Student: What sort of surface does this minibinder cover on its target, a MEDS domain-containing protein?

The target sequence is: MKTSAGKRNSGIALVGDIPWGSHFCQFYQTKKDLLDILVPYFRAGLEANEFCVWVTSDFFTTEEAVNVMGERVPGFSEYLANGQMEIFPYTDWYLKGGSFDLKRTLAMWMEKHDEALSRGFAGMRVTGSPYWINNKKDWDDFTCYEAEINNVISGTKLLVLCSYALEKCGVTEILDVVRNHEFALAMNRGEWQVVKMPAVHAGC

The 77-residue starting binder is: GSLELYEDEDGLLFFRRSDGDDPEDAEEEAERFRARLAQFKSEEDVEEYFRLLRIIYDRFGDEALAAIRELRRAYLS

Here is the predicted structure of the unmutated complex.
């Protein structure tokens, strides 16, 4: 049954199990913030026979991601060697072709998702970060892309976790982010919290 | 990088990304903020937004929280 509800271990204790098609985010300030969420998120996916994709940024590079996963995830070298996880710099993903294109980027995700299923993985979990964005046009285009993710991931076996640097977000950007995700994770007074608004897609 | 505070011509304080440090950018950010607030259907949604801001920005200390209180006061007065 293609629509049967399969709950997936998010790897994040306060989040618990989430259904396929979940689209959520985290706000981070430090590398520790970022890794507190991403490492257990991907470990849970790898251990559950999911294909995993991490699109990195200049905040935390592909080399750093490989190293931390190798240090903290048992058997990571085998997962990487067997092609169960792929790690791309943002320049090879979001900026493939020199500039951001939301339709191309969505197509690249869906191609990876279809490939993962054809290889016998249970599904796919991903993360990406718009840390590379440095102008309002790219931000608005990315916000539209985030809204379109919600339109395309329903009924798929995809989990999407977007990572947002607080140093890159003002009060307006926070609104754009929380309106396009089912929930957000934020560090508050030394503890992670789930924050949520009613789902309202940003205009495109 | 850290959050940067900007003041519009009416004295309302805003936070924005460090890569937008042109003074004219502060007025553009103020307009973007007001446009986003105008999209809310109810004051309850606006209050929830300000509650979320306080949670997210608490780690930046009392100056950030004070600026958020001033933003809320200016909107709801």
């Amino acid at each position: 049954m293609k629509t049967s509800a399969g709950k997936r271990n998010s790897g994040i204790a306060l989040v618990g199990d989430i259904p396929w098609g979940s689209h959520f985010c985290q706000f981070y300030q430090t590398k520790k913030d970022l890794l507190d969420i991403l490492v257990p998120y991907f470990r849970a996916g790898l251990e559950a026979n999911e294909f995993c994709v991490w699109v990195t940024s200049d905040f935390f590079t592909t080399e750093e991601a490989v190293n931390v996963m190798g240090e903290r995830v048992p058997g990571f070298s085998e997962y990487l060697a067997n092609g169960q996880m792929e790690i791309f710099p943002y320049t090879d993903w979001y900026l493939k072709g020199g500039s951001f294109d939301l339709k191309r980027t969505l197509a690249m995700w869906m191609e990876k998702h279809d490939e993962a299923l054809s290889r016998g993985f249970a599904g796919m979990r991903v993360t990406g970060s718009p840390y590379w964005i440095n102008n309002k046009k790219d931000w608005d285009d990315f916000t539209c892309y985030e809204a379109e993710i919600n339109n395309v991931i329903s009924g798929t076996k995809l989990l999407v976790l977007c990572s947002y640097a607080l140093e890159k977000c003002g009060v307006t950007e926070i609104l754009d982010v929380v309106r396009n995700h089912e929930f957000a994770l934020a560090m508050n007074r030394g503890e992670w919290q789930v924050v949520k608004m009613p789902a309202v897609h940003a205009g495109c | 990088g850290s959050l940067e505070l900007y003041e519009d011509e009416d004295g309302l304080l805003f936070f924005r990304r460090s890569d937008g440090d042109d003074p004219e950018d502060a007025e553009e950010e103020a307009e973007r903020f007001r446009a986003r607030l105008a999209q809310f259907k109810s004051e309850e949604d606006v209050e929830e937004y300000f509650r979320l801001l306080r949670i997210i920005y608490d780690r930046f200390g009392d100056e950030a929280l004070a600026a958020i209180r001033e933003l809320r006061r200016a909107y709801l007065s």

Tutor: It covers a hydrophobic patch with a charged rim. The target's Val171, Ile174 and Leu175 form the helical center, extended by Phe27, Leu166, Val195 and Met197. Around them lie Lys136, Asp140, Glu173, Asp176, Arg179 and Arg189. The binder's first helix supplies most of the salt bridges, and its second most of the nonpolar packing. Every verdict on binding here comes from a predicted score for the interface, and the structures too are computed, not measured.

Student: What does Phe40Val do to the binder?

Tutor: Phe40, in the loop after the first helix, rests on the target's Leu175 and Met197. The mutant scores above the starting design and becomes the current lead. Valine keeps only the Leu175 contact, and binder Arg36 moves off Leu175. Lost contacts hardly explain a gain, though a smaller side chain may fit this loop more easily.

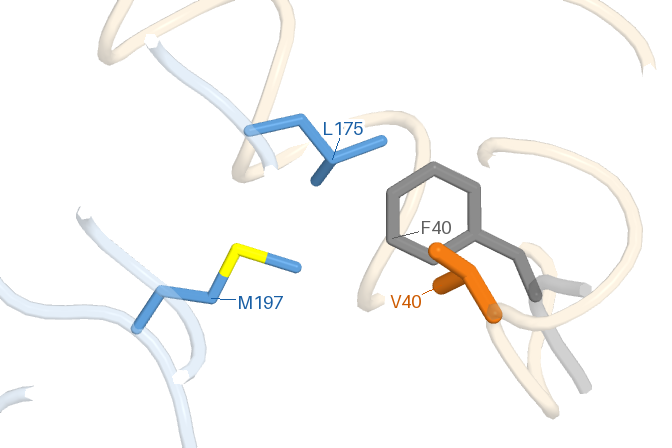
Phe40Val, with the old side chain gray, the new one orange, and target Leu175 and Met197 blue. Each close-up shows one of several predicted models, with close polar atoms joined by dashes; the text goes by what most predictions agree on, which may be fewer bonds.

Student: With Val40 carried forward, what about Glu48Asp?

Tutor: Glu48, in the second helix, only grazes target Lys196. The predicted effect is strongly negative, and the binder has no reliable placement. So faint a contact cannot explain that; aspartate's lower helix propensity might.

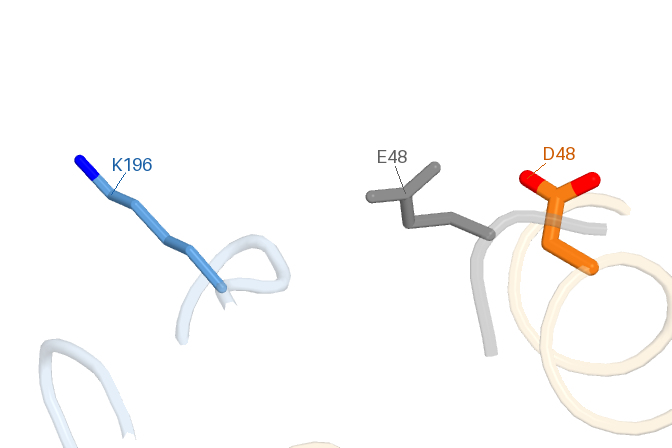
Glu48Asp overlaid on the earlier pose, near target Lys196.

Student: How do Arg32Gln and Gln39Met fare together?

Tutor: Both sit in the first helix. Arg32 forms salt bridges with the target's Asp140 and Glu173 and lies against Lys136 and Thr172, while Gln39 hydrogen-bonds to target Arg179. This mutant scores far below the current lead. Gln32 merely brushes Lys136, and Met39 scarcely reaches Arg179. Losing the polar pairings probably hurts, but the cost cannot be divided between the mutations.

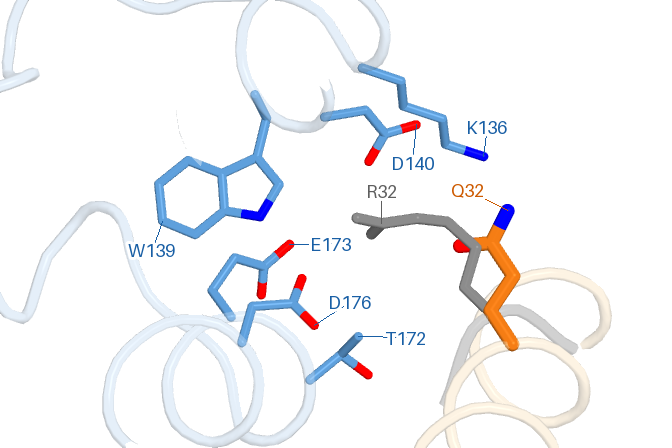
Arg32Gln with target Lys136, Asp140, Thr172 and Glu173.

Student: And Glu28Arg with Arg59Leu?

Tutor: Glu28, in the first helix, skims target Lys136. Arg59, in the second, hydrogen-bonds to target Gln29, pairs with target Asp33 and touches Met187. The mutant is expected to be a much weaker binder, with no trustworthy docked arrangement. Leucine cannot replace those polar bonds, and Arg28 may repel Lys136; either could be responsible.

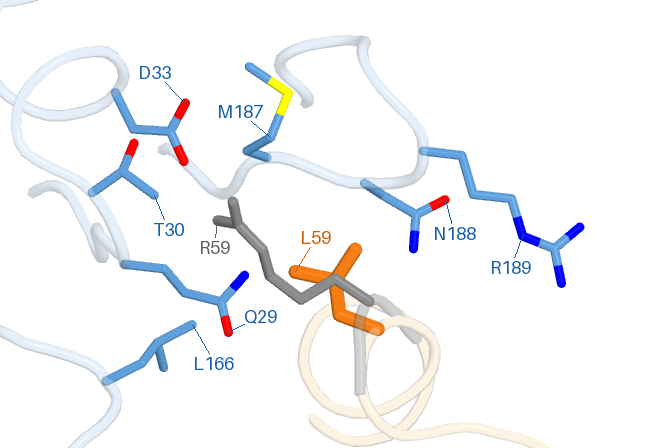
Arg59Leu with target Gln29, Asp33 and Met187.

Student: What happens with Arg32Trp?

Tutor: It replaces the arginine bridging target Asp140 and Glu173, and is predicted to diminish binding sharply. No convincing complex emerges. A bulky, neutral ring is presumably a poor partner for two carboxylates.

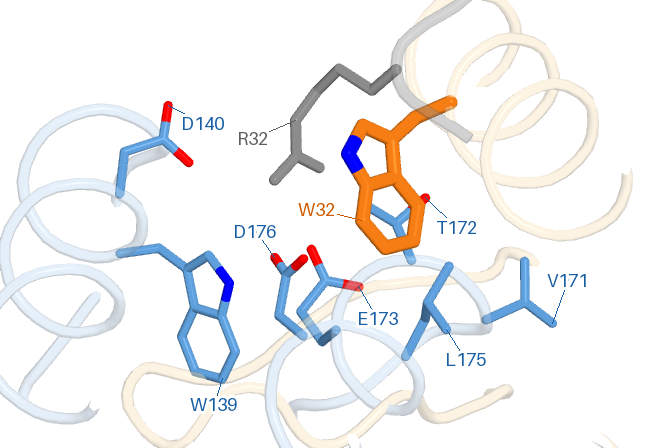
Arg32Trp overlaid on the earlier pose, near target Asp140, Thr172 and Glu173.

Student: And the same residue at another site, Gln39Trp?

Tutor: Gln39 makes that hydrogen bond to target Arg179. The mutant scores well below the current lead. Tryptophan lies against Arg179 without the bond, and binder Arg36 regains target Leu175. Added packing apparently does not substitute for a polar partner here.

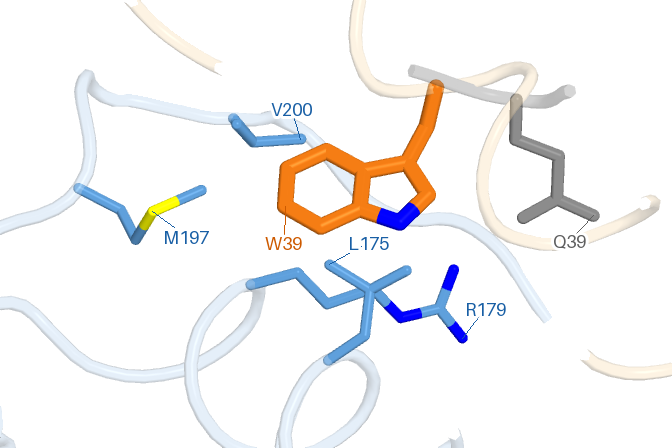
Gln39Trp with target Leu175, Arg179 and Met197.

Student: What about Phe33Val plus Leu37Val?

Tutor: From the first helix, Phe33 covers the target's Val171 and Thr172, and Leu37 lightly touches Leu175. The predicted effect is negative and large, leaving the binder's position uncertain. Two valines may underfill the interface, and their branching suits helices poorly, but neither mutation is isolated.

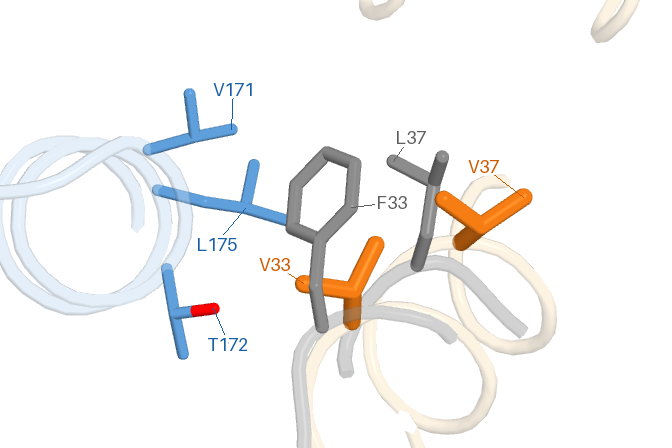
Phe33Val and Leu37Val with target Val171, Thr172 and Leu175.

Student: How does Tyr57Gln with Leu71Val compare?

Tutor: Tyr57, in the second helix, hydrogen-bonds to the backbone of target Cys169 and leans on Ile174. Leu71 reaches target Val171 from the third helix. The pair is predicted to diminish binding greatly, and no dependable pose results. Both mutations remove nonpolar bulk over the central patch, a plausible cause.

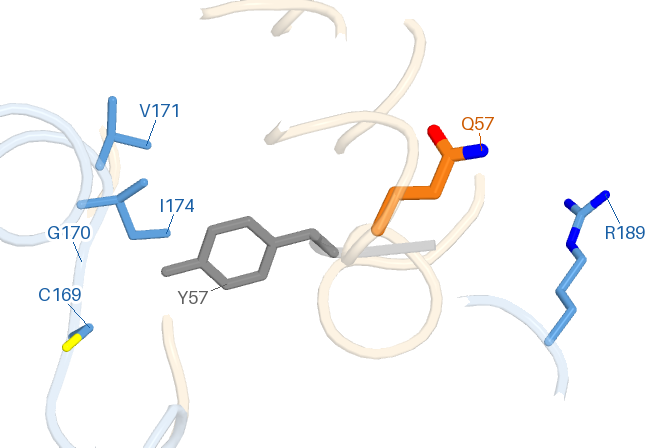
Tyr57Gln with target Cys169, Val171 and Ile174.

Student: And Leu71His alone?

Tutor: This changes the leucine resting on target Val171, and the mutant scores far below the current lead. Histidine makes no lasting target contact, although binder Tyr57 picks up Val171 and binder Arg36 picks up Leu175. A polar ring seems ill suited to covering that valine.

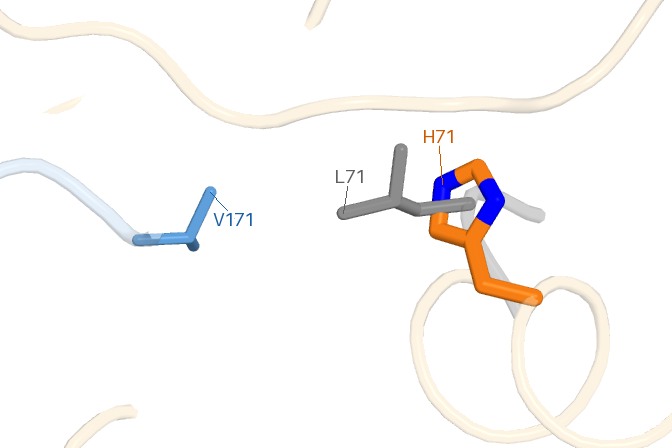
Leu71His with target Val171.

Student: What do Arg36Asp and Ile55His do?

Tutor: Arg36, in the first helix, forms salt bridges with the target's Asp140 and Asp176 and touches Thr172. Ile55, in the second, sits against target Asn188 and Val195. A far weaker binder is expected, and its placement is unresolved. Aspartate would face like charges, although the more polar histidine could also contribute.

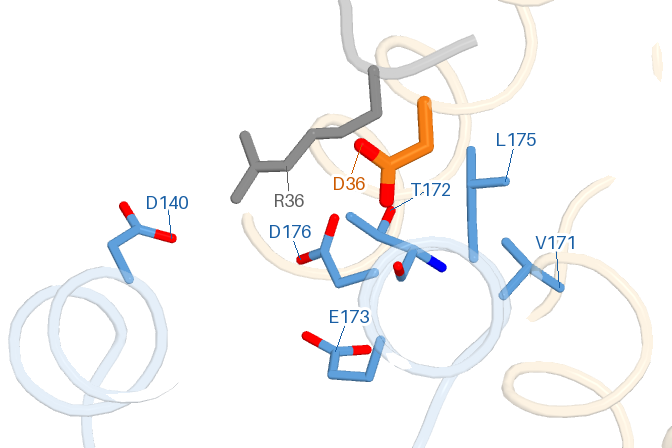
Arg36Asp overlaid on the earlier pose, near target Asp140, Thr172 and Asp176.

Student: What about Phe33Arg?

Tutor: Phe33 is the ring over target Val171 and Thr172. The predicted effect is heavily negative, with no credible bound position. Burying a charge there is probably costly. Together with the valine double mutant, this suggests a need for a large nonpolar side chain.

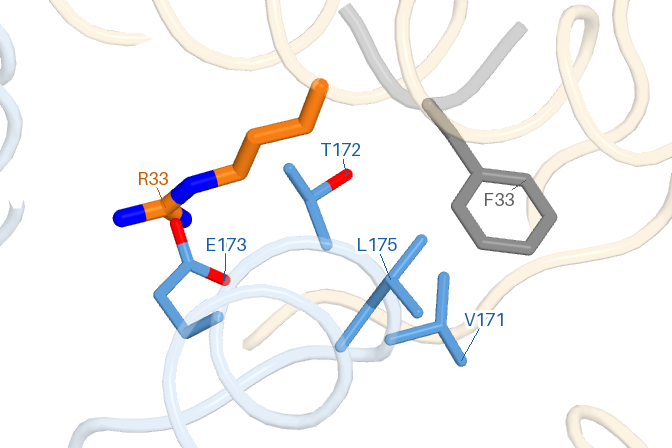
Phe33Arg overlaid on the earlier pose, near target Val171 and Thr172.

Student: And Arg32Lys?

Tutor: Arg32 pairs with target Asp140 and Glu173 while touching Lys136 and Thr172. The mutation is predicted to diminish binding substantially. Lysine retains only Glu173 and Lys136. Elsewhere, binder Asp45 loses target Pro198, and binder Tyr49 loses target Ile174. Charge alone seems insufficient: arginine's broad guanidinium group can span partners in a way glutamine, tryptophan and lysine apparently cannot.

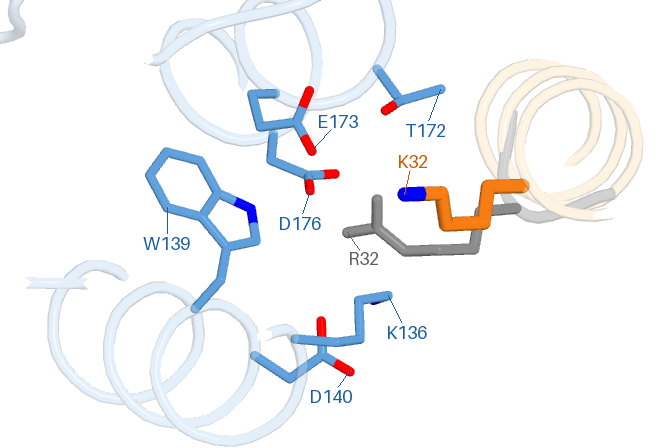
Arg32Lys with target Lys136, Asp140, Thr172 and Glu173.

Student: How about Gln39Glu with Tyr49Phe?

Tutor: Gln39 hydrogen-bonds to target Arg179. Tyr49, in the second helix, hydrogen-bonds to the target backbone at Val171 and Leu175, and contacts Ile174, Leu175 and Met197. This mutant scores above the current lead and replaces it. Glu39 forms a salt bridge with Arg179, while Phe49 gives up the hydrogen bonds, keeps the packing and adds target Val178. Binder Arg17 leaves target Glu167 and the like-charged Lys168, and binder Arg59 loses its bond to target Gln29. Charge pairing and a fully nonpolar ring may both help, but neither can take sole credit.

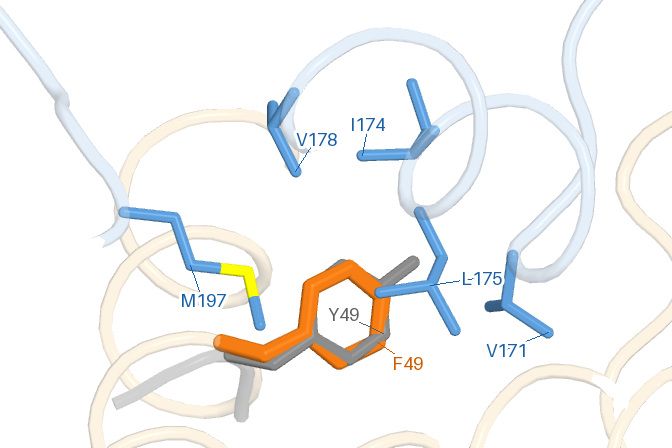
Tyr49Phe with target Ile174, Leu175, Val178 and Met197.

Student: Now carrying Glu39, Val40 and Phe49, what does Asp45Tyr do?

Tutor: Asp45, in the second helix, rests against target Pro198. The mutant is expected to be a much weaker binder. Tyrosine contacts the target's Lys196 and Pro198 and hydrogen-bonds to the Met197 backbone, but the binder sits differently. Those local gains may come at the expense of the overall fit.

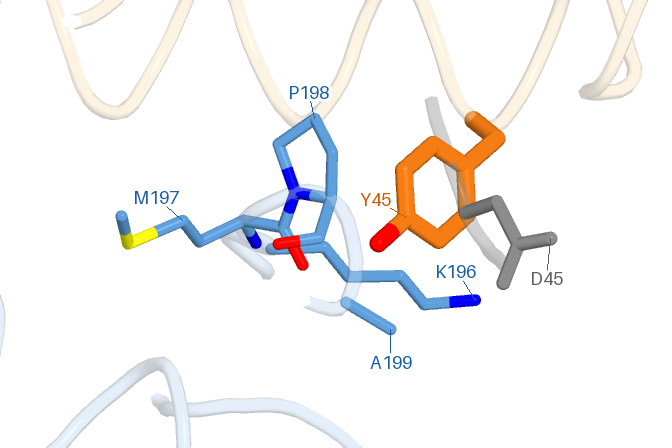
Asp45Tyr with target Lys196, Met197 and Pro198, the old binder overlaid on the new pose.

Student: And Glu48Ala?

Tutor: Glu48 has just its glancing contact with target Lys196. The predicted effect is negative. In an altered pose, alanine touches target Val195 and Lys196, with a hydrogen bond between its backbone and that of Lys196. Alanine favors helices, so helix propensity cannot account for both mutations here, and the contacts leave the preference for glutamate unexplained.

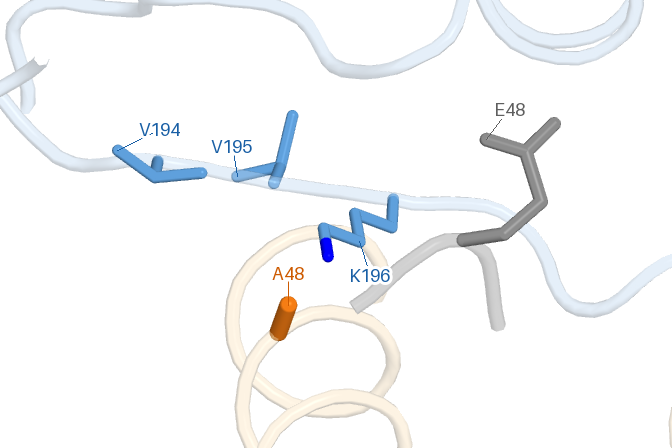
Glu48Ala with target Val195 and Lys196, the old binder overlaid on the new pose.

Student: What about Phe15Leu with Arg34Gly?

Tutor: Phe15, in a loop, lies on target Gly170; Arg34, in the first helix, has no persistent target partner. The mutant scores far below the current lead and cannot be placed with confidence. Glycine may loosen the helix, or leucine may cover Gly170 less well than a flat ring.

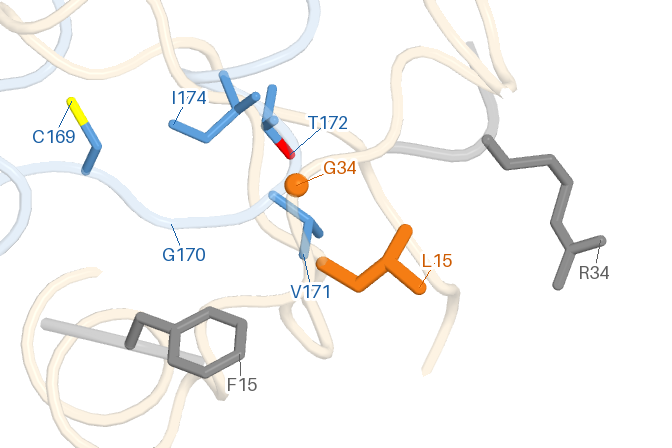
Phe15Leu and Arg34Gly overlaid on the earlier pose, near target Cys169, Gly170 and Val171.

Student: And Phe15Leu paired with Asp45Glu?

Tutor: The original residues touch target Gly170 and Pro198, respectively. Together the mutations are predicted to diminish binding severely. The pose changes, Leu15 has no stable target contact, and Glu45 forms a salt bridge with target Lys196. Both Phe15Leu mutants suggest the ring matters, though neither isolates it.

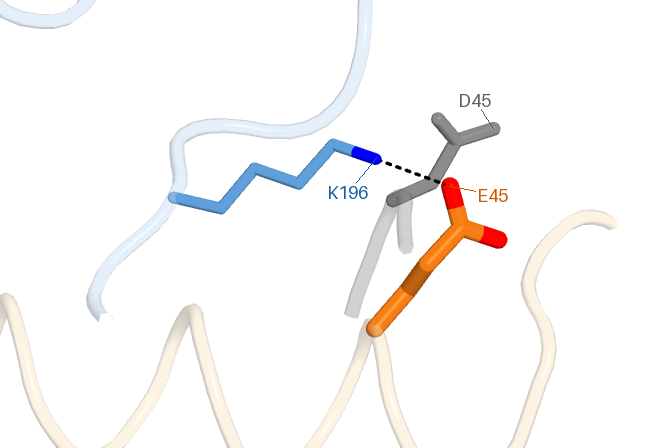
Asp45Glu with target Lys196, the old binder overlaid on the new pose.

Student: What if Asp45Glu comes with Asp25Glu?

Tutor: Asp45 contacts target Pro198, whereas Asp25, in a binder loop, has no regular target partner. This mutant scores below the current lead. Neither glutamate holds a target contact, and the binder shifts again. Every mutant at position 45 changes the pose, so aspartate may help seat the binder.

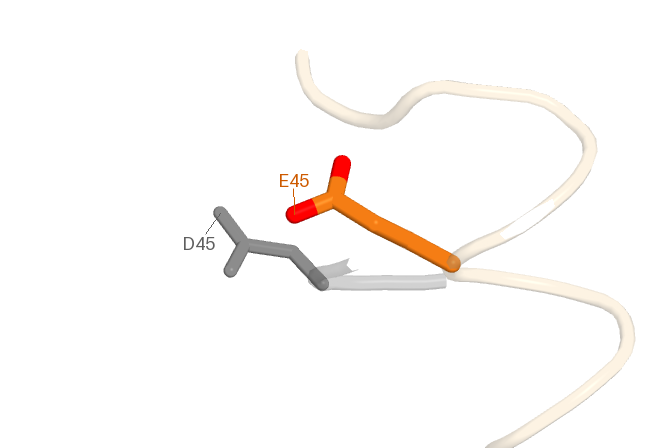
Asp45Glu, the old binder overlaid on the new pose, with no target residue near enough to draw.

Student: Which design comes out best overall?

Tutor: The one combining Gln39Glu, Phe40Val and Tyr49Phe. It is expected to be a far stronger binder than the start, and its interface is confidently predicted.

Its sequence is: GSLELYEDEDGLLFFRRSDGDDPEDAEEEAERFRARLAEVKSEEDVEEFFRLLRIIYDRFGDEALAAIRELRRAYLS

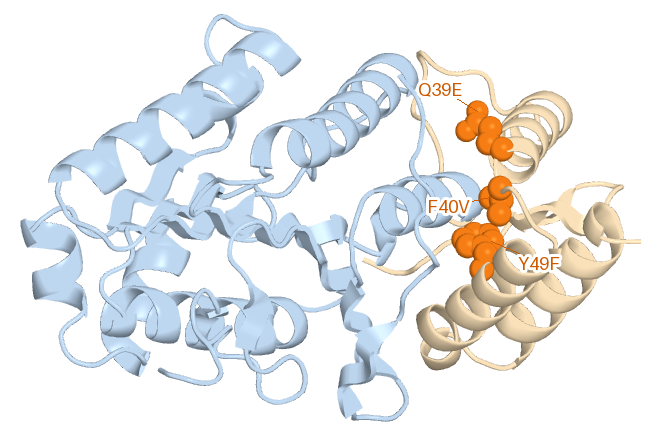
The final complex, with the target pale blue, the binder pale orange, and the side chains changed by Gln39Glu, Phe40Val and Tyr49Phe as orange spheres.

Student: So what does this target want from a binder?

Tutor: The predictions favor nonpolar cover for the target's Val171, Ile174 and Leu175, supplied by binder Phe33, Leu37, Phe49, Leu53, Tyr57 and Leu71. Binder Phe15 covers Gly170, and a compact Val40 ends up against Met197. Binder Leu52 and Ile56 extend the packing, though, like Leu53, they are never mutated.

At the rim, the predictions favor complementary charges: binder arginines at 32 and 36 facing the target's Asp140, Glu173 and Asp176, Glu39 facing target Arg179, and Arg59 facing target Asp33. They also favor keeping binder Asp45 and Glu48, despite their sparse contacts. They disfavor shrinking the central side chains to valine, putting polar or charged groups on the hydrophobic patch, replacing the bridging arginines, and gaining a local contact while shifting the whole binder.